# Reading the interface between a minibinder and a GIY-YIG nuclease family protein

The target is a GIY-YIG nuclease family protein from Alphaproteobacteria, possibly a single domain of it: MDRSARKAACAAYKERKPGYGVFAVICVATGETWVGQSRHLDTQQNSLWFTLRQGSCPYGALQTAWNVHGQGGFRFEELERLRDDFPALTRPSELRNRQSIWRERLRAAAL

The starting design is a 71-residue minibinder: SSALRRELRRLLIQLNMAIKKARRILSSPDPGSPSSRQTLLEIMDFIDYIMDEIREVREEMELEEEARRNQ

This is the structural model for those sequences.
């Protein structure tokens, strides 16, 4: 096996790291806030906004507010990002815990 | 965990909805129109995202199961 090709593939894979953490969506007009967790913080807004534009967001209260206020009435905010080497076994429960803390802090709904 | 299983279910529902929407556009009167083509491309990008999320959730579920078996 070519060690050089294997090392190059490993480096390219590591450069595509997921971004784990929690985010908020805020309706500017009402202050209504939702907090969710993400494995891909850097692309999370794009994926969520796509579902809202298509009317297929699984979170009904957010979809309803979106239909009333439109895309320009919403902000997306990254709240917290886990360190890159966070252990994969405990990461799902840590994300749930961080989401819960931020939901309480912001008096928000869960996504 | 039950949270991961619920998440997997939501992802599969979203995948099915995306596929159905793509099929509706392809069956419409003018599926080659610029707006239809743009929407189809966005749907395909979203499907790629969902498939990656499904893979990651399943990996997380397997790690949890392995940890339980080793206790």
């Amino acid at each position: 096996m070519d060690r050089s090709a294997r090392k190059a593939a490993c480096a390219a894979y590591k450069e595509r790291k997921p971004g784990y953490g929690v985010f908020a969506v805020i309706c500017v007009a009402t202050g209504e806030t939702w907090v969710g967790q993400s494995r891909h913080l850097d692309t999370q807004q794009n994926s969520l906004w796509f579902t809202l534009r298509q009317g297929s967001c699984p979170y009904g209260a957010l979809q309803t507010a979106w239909n009333v206020h439109g895309q320009g009435g919403f902000r997306f905010e990254e709240l917290e990002r886990l360190r890159d080497d966070f252990p994969a076994l405990t990461r799902p429960s840590e994300l749930r815990n961080r989401q819960s803390i931020w939901r309480e802090r912001l008096r928000a709904a869960a996504l | 965990s039950s949270a991961l299983r619920r998440e997997l279910r939501r992802l599969l529902i979203q995948l099915n909805m995306a596929i159905k929407k793509a099929r509706r556009i392809l069956s419409s009167p003018d599926p080659g129109s610029p707006s239809s083509r743009q929407t189809l491309l966005e749907i395909m990008d979203f499907i790629d995202y969902i498939m990656d999320e499904i893979r990651e959730v399943r990996e997380e579920m397997e790690l949890e199961e392995e940890a339980r078996r080793n206790q």

The binder lays two helices against the target, with the second making most of the contacts. At one end of the site, binder residues Glu42, Ile43 and Phe46 gather around the target's Phe50. In the middle, acidic binder side chains face a target loop carrying Arg39 and His40. At the far end, the binder's Leu63 and Ala67 rest on the target's Ala88 and Leu89.

All structures and binding effects described here are computed by a model, not measured. Each mutant is compared with the parent sequence, meaning the best design up to that point.

## 1. Aspartate in place of Glu56

Aspartate in place of the binder's Glu56 is predicted to be tolerated, with about the same rank. Glutamate lies against the target's Arg39 and His40 and hydrogen bonds to the histidine. Aspartate, one carbon shorter, loses the packing on His40 but keeps the rest, while binder Glu53 picks up packing on that ring. Contacts elsewhere shift both ways, and the preserved hydrogen bond may help explain the even result. The parent sequence keeps Glu56.

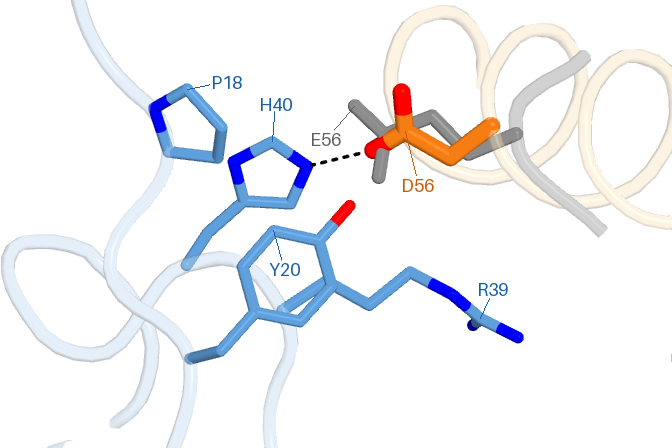
Aspartate (orange) in place of Glu56 (gray), with target residues Pro18, Tyr20, Arg39 and His40 in blue. In every panel, a dashed line is a polar contact in that particular model; some don't hold up in repeat predictions, and the text doesn't count them.

## 2. Alanine in place of Glu42

With alanine in place of Glu42, predicted affinity is essentially unchanged. Both side chains sit against the target's Phe50, although alanine offers only a methyl group. This suggests that the contact needs neither glutamate's length nor its charge. The mutation is not carried forward.

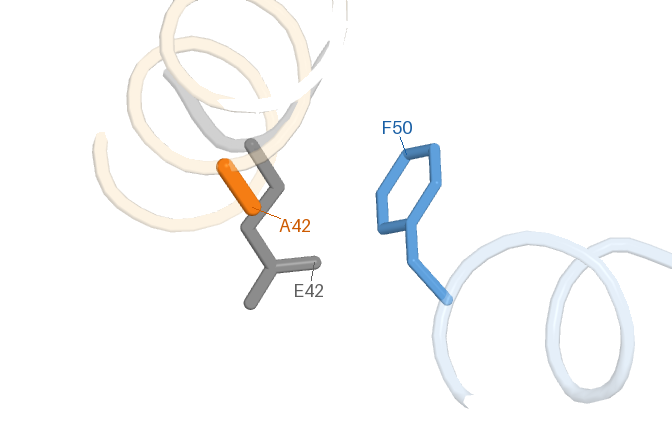
Alanine in place of Glu42, beside the target's Phe50.

## 3. Aspartate in place of Val57

Aspartate in place of Val57 is predicted to be damaging. Valine only grazes the target's Arg39, whereas aspartate forms a salt bridge with it. Further bridges appear, from binder Glu42 to target Arg53 and from binder Asp52 to target Arg16. However, binder Glu60 loses its bridge to target Arg91, and binder Gln14 and Glu53 lose their packing on target Pro58 and Arg39.

Another acid among the binder's Glu53, Glu56 and Glu60 may crowd too much negative charge together, and aspartate is also a poor helix former. New salt bridges alone do not guarantee a higher rank. Val57 stays.

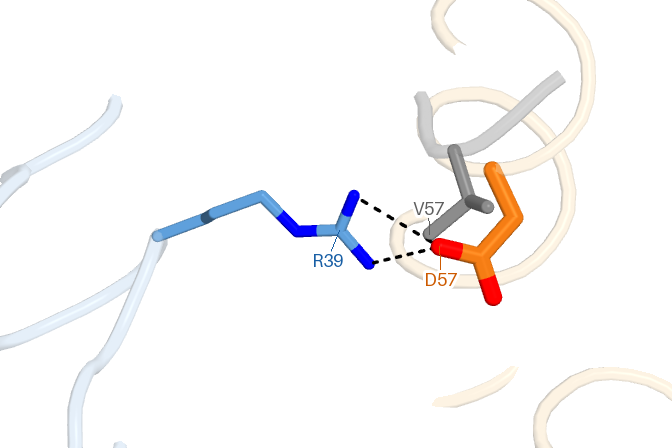
Aspartate in place of Val57, with the target's Arg39.

## 4. Leucine in place of Asp52

The mutant with leucine in place of Asp52 ranks about level with the parent sequence. Aspartate's hydrogen bond to the target's His40 gives way to leucine packing against the same residue, and binder Tyr49 gains a hydrogen bond to target Gln44. Histidine has both polar nitrogens and a flat ring face, so one kind of contact plausibly substitutes for the other. Asp52 is retained.

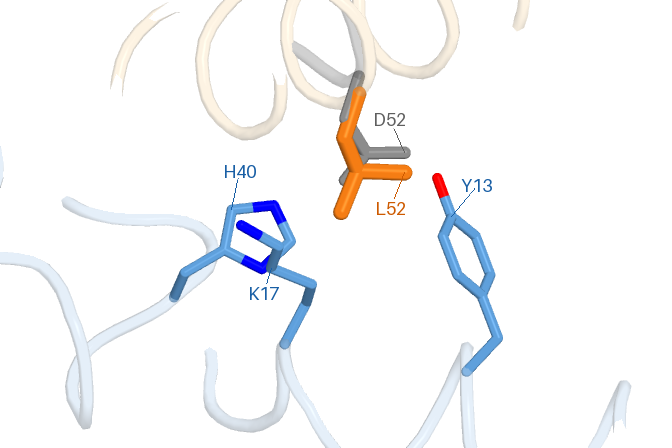
Leucine in place of Asp52, shown with the target's Tyr13, Lys17 and His40.

## 5. Arginine in place of Glu42

Arginine in place of Glu42 is predicted to be severely damaging. Glutamate rests on the target's Phe50, but the model cannot place the mutant reliably, so there are no new contacts to interpret. The target's Arg53 is nearby, and repulsion between two long, positive side chains is a reasonable guess. That would fit the tolerance for alanine, which removes the negative charge without reversing it. The parent sequence stands.

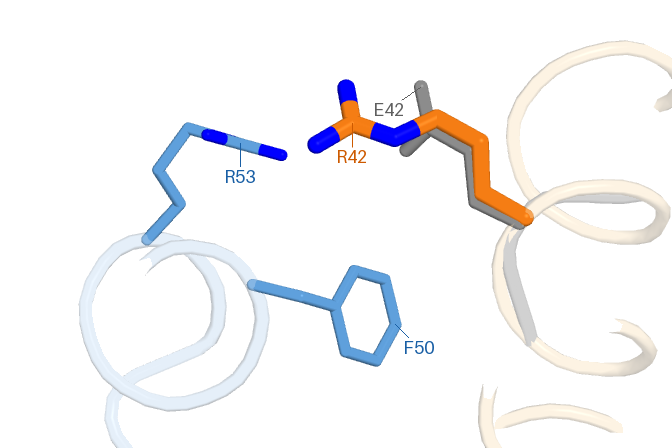
Arginine in place of Glu42, overlaid on the parent's pose near the target's Phe50 and Arg53.

## 6. Phenylalanine in place of Tyr49

Phenylalanine in place of Tyr49 is predicted to be advantageous. Tyrosine packs only against the target's Ser47, while phenylalanine settles among His40, Thr43, Gln44 and Ser47. Elsewhere, binder Glu42 gains a salt bridge to target Arg53, and binder Glu56 a hydrogen bond to target Tyr20.

The two rings differ by just a hydroxyl group, which takes up room and is costly to bury without a partner. Removing it probably lets the ring fit more closely, since even polar target residues offer carbon surfaces to pack against. This mutant becomes the parent sequence.

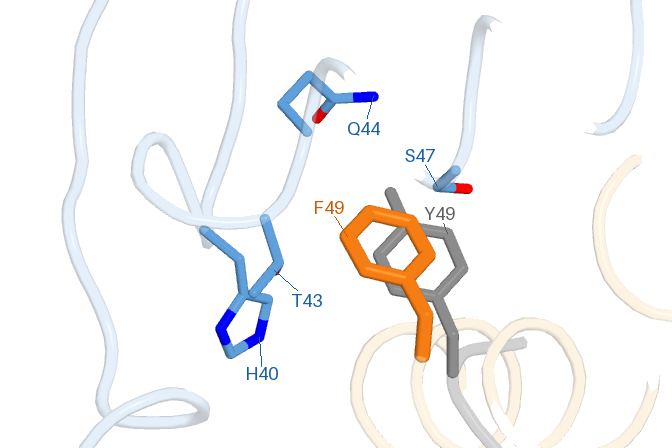
Phenylalanine in place of Tyr49, with the target's His40, Thr43, Gln44 and Ser47.

## 7. Asparagine in place of Phe46

With asparagine in place of Phe46, predicted affinity is far lower. Phenylalanine spans Ser47, Phe50 and Thr51 on a target helix, and asparagine reaches only Phe50. Other contacts go too, including binder Lys21's hydrogen bond to target Gln54 and binder Glu42's bridge to target Arg53. A small polar amide seems unable to replace a broad hydrophobic ring, which may also steady the surrounding interface. Phe46 is kept.

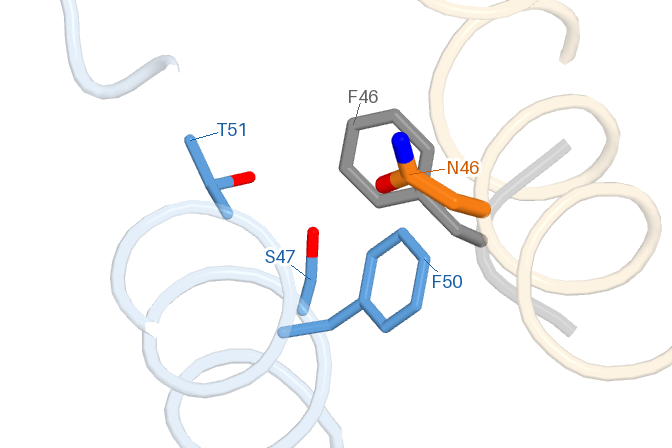
Asparagine in place of Phe46, alongside the target's Ser47, Phe50 and Thr51.

## 8. Asparagine in place of Glu53

The mutant carrying asparagine in place of Glu53 ranks higher. Glutamate packs against the target's Arg39, forms a salt bridge with it and hydrogen bonds to His40, while asparagine hardly reaches either. Binder Ala3 and Asp52 gain packing on target Arg96 and His40, respectively, and binder Glu56 loses its hydrogen bond to target Tyr20.

These contacts do not readily explain the gain. One possibility is that a neutral residue eases repulsion in this acidic stretch of helix, consistent with the cost of adding an acid at position 57. Asn53 joins Phe49 in the parent sequence.

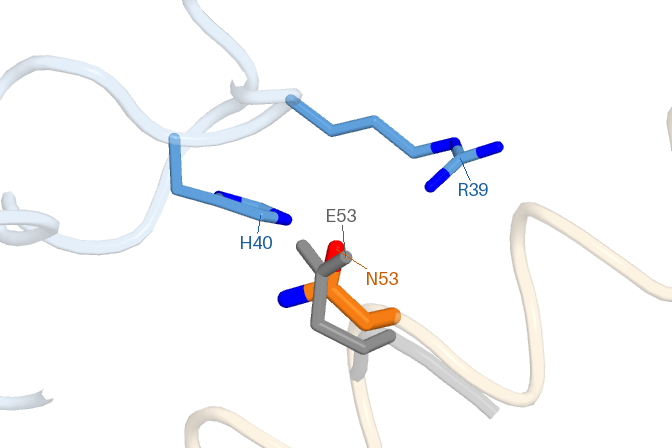
Asparagine in place of Glu53, with the target's Arg39 and His40.

## 9. Methionine in place of Glu64

Methionine in place of Glu64 is predicted to be tolerated, without benefit. Either side chain merely brushes the target's Leu89, and binder Ala3 slips off target Arg96. A hydrophobic residue could suit a leucine neighbor, but this position appears too peripheral to make use of it. Glu64 remains.

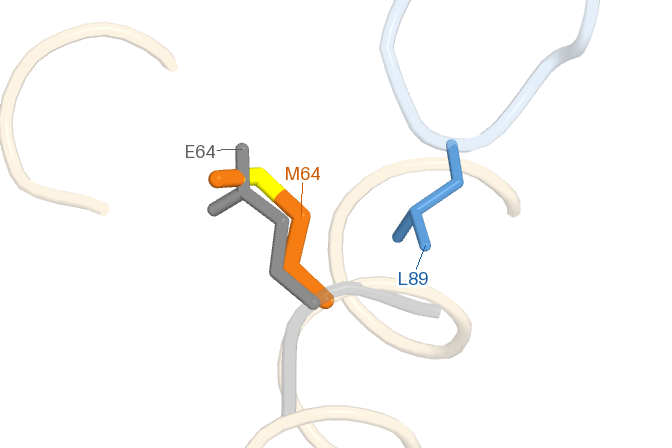
Methionine in place of Glu64, near the target's Leu89.

## 10. Aspartate in place of Glu42

Aspartate in place of Glu42 leaves predicted affinity about where it was. In the current parent sequence, glutamate both leans on the target's Phe50 and pairs with Arg53. The shorter acid keeps the packing and loses the salt bridge, which suggests that the bridge contributes little. The mutation is set aside.

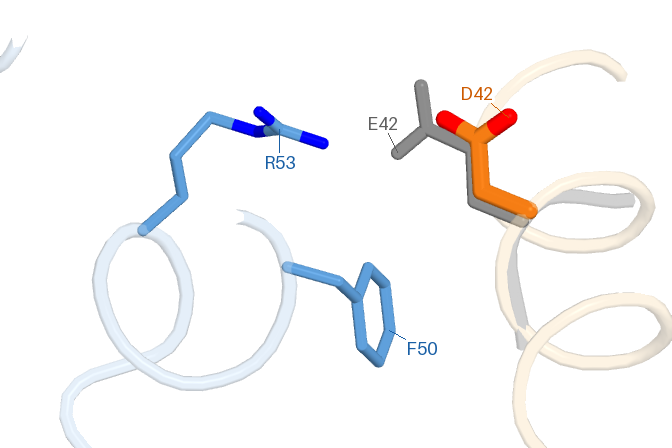
Aspartate in place of Glu42, with the target's Phe50 and Arg53.

## 11. Glutamine in place of Glu42

Glutamine in place of Glu42 makes no clear difference to the ranking. It has nearly glutamate's shape but no charge, so it stays against the target's Phe50 and gives up the bridge to Arg53. Neutral and acidic residues have now proved interchangeable here in the model, leaving arginine as the exception. The parent sequence keeps Glu42.

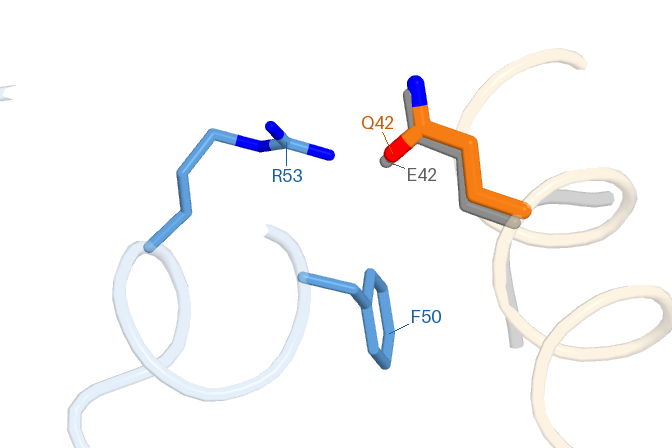
Glutamine in place of Glu42, beside the target's Phe50 and Arg53.

## 12. Valine in place of Ala67

Valine in place of Ala67 is predicted to be neutral. Both residues contact the target's Leu89, though the mutant loses the packing of binder Ala3 on target Arg96. The larger side chain finds no new partner, perhaps because it lies at the edge of the site. Ala67 stays.

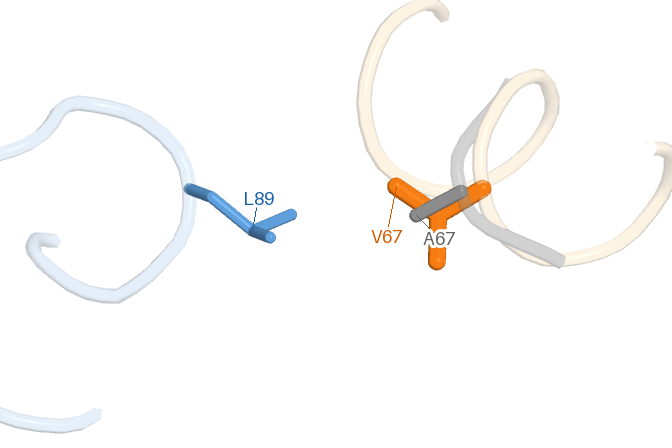
Valine in place of Ala67, next to the target's Leu89.

## 13. Tryptophan in place of Asp48

With tryptophan in place of Asp48, the design ranks much the same. Aspartate makes only glancing contact with the target's Arg16, and so does tryptophan. An indole ring can stack favorably on arginine, but no such close packing appears here. The mutation is not adopted.

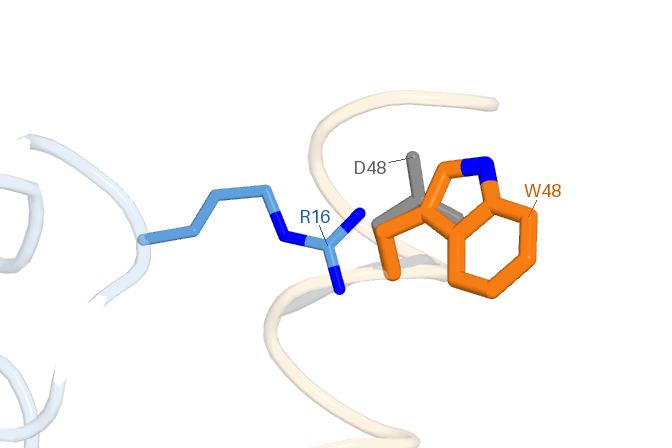
Tryptophan in place of Asp48, with the target's Arg16.

## 14. Glutamate in place of Asp48

Glutamate in place of Asp48 is predicted to be tolerated, with little change in rank. The extra carbon turns a marginal contact with the target's Arg16 into a salt bridge. Its attraction may be offset by the cost of shedding water and immobilizing two flexible side chains, as often happens on protein surfaces. Asp48 is retained.

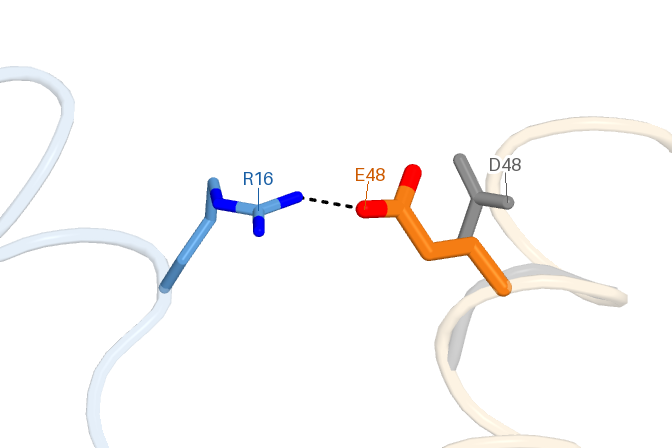
Glutamate in place of Asp48, near the target's Arg16.

## 15. Aspartate in place of Phe46

Aspartate in place of Phe46 is predicted to be highly damaging. The parent's ring covers the target's Ser47, Phe50 and Thr51, whereas the mutant yields no trustworthy bound structure. Aspartate probably sacrifices that packing while bringing a charge to a patch that favors a nonpolar partner. Together with the asparagine mutant, this points to Phe46 as an anchor, and it stays.

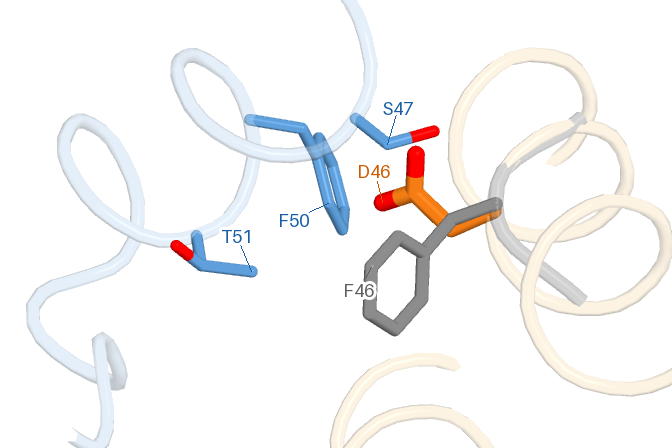
Aspartate in place of Phe46, superimposed on the parent's pose with the target's Ser47, Phe50 and Thr51.

## 16. Aspartate in place of Glu7

With aspartate in place of Glu7, predicted affinity holds steady. Both acids reach from the binder's first helix to form a salt bridge with the target's Arg39, so either length seems sufficient. Binder Asp48 also gains a bridge to target Arg16, and binder Val57 packs against Arg39, without lifting the rank. The parent sequence is unchanged.

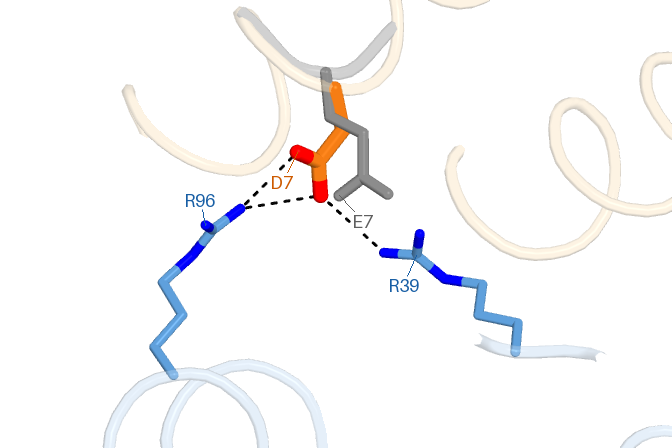
Aspartate in place of Glu7, with the target's Arg39 and Arg96.

## The best design

The best design carries phenylalanine in place of Tyr49 and asparagine in place of Glu53. It ranks higher than the starting design, and its interface is modelled with confidence.

Its sequence is: SSALRRELRRLLIQLNMAIKKARRILSSPDPGSPSSRQTLLEIMDFIDFIMDNIREVREEMELEEEARRNQ

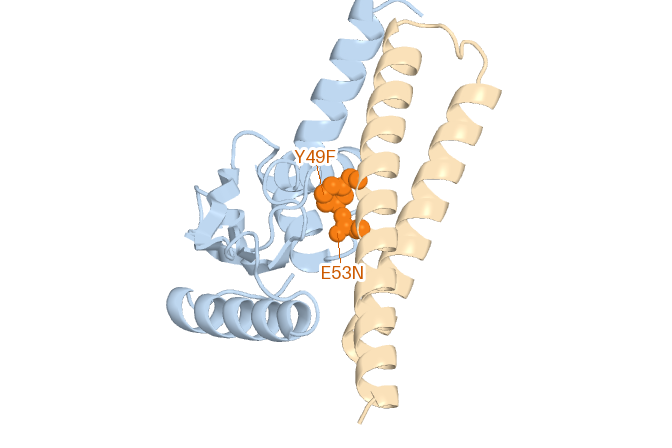
The final complex, with the target in pale blue, the binder in pale orange, and the binder's Phe49 and Asn53 side chains as orange spheres.

## What this target wants from a binder

The predictions favor two nonpolar aromatic rings on the binder's second helix. Phe46 covers the target's Ser47, Phe50 and Thr51, and Phe49 fits among His40, Thr43, Gln44 and Ser47, where it is preferred to tyrosine.

Around the target's Arg39 and His40, they favor acids in moderation. The best design keeps binder Glu7 and Glu60 paired with Arg39 and binder Glu56 hydrogen bonded to His40, but has neutral residues at positions 53 and 57. Binder positions 48, 52, 64 and 67 accept the replacements tried without a predicted gain, as do 7 and 56 when given a shorter acid. Position 42 accepts alanine, glutamine or either acid.

The predictions argue against a small polar or charged residue at binder position 46, arginine at 42 and an added aspartate at 57. On this surface, they reward well-seated rings more than additional salt bridges.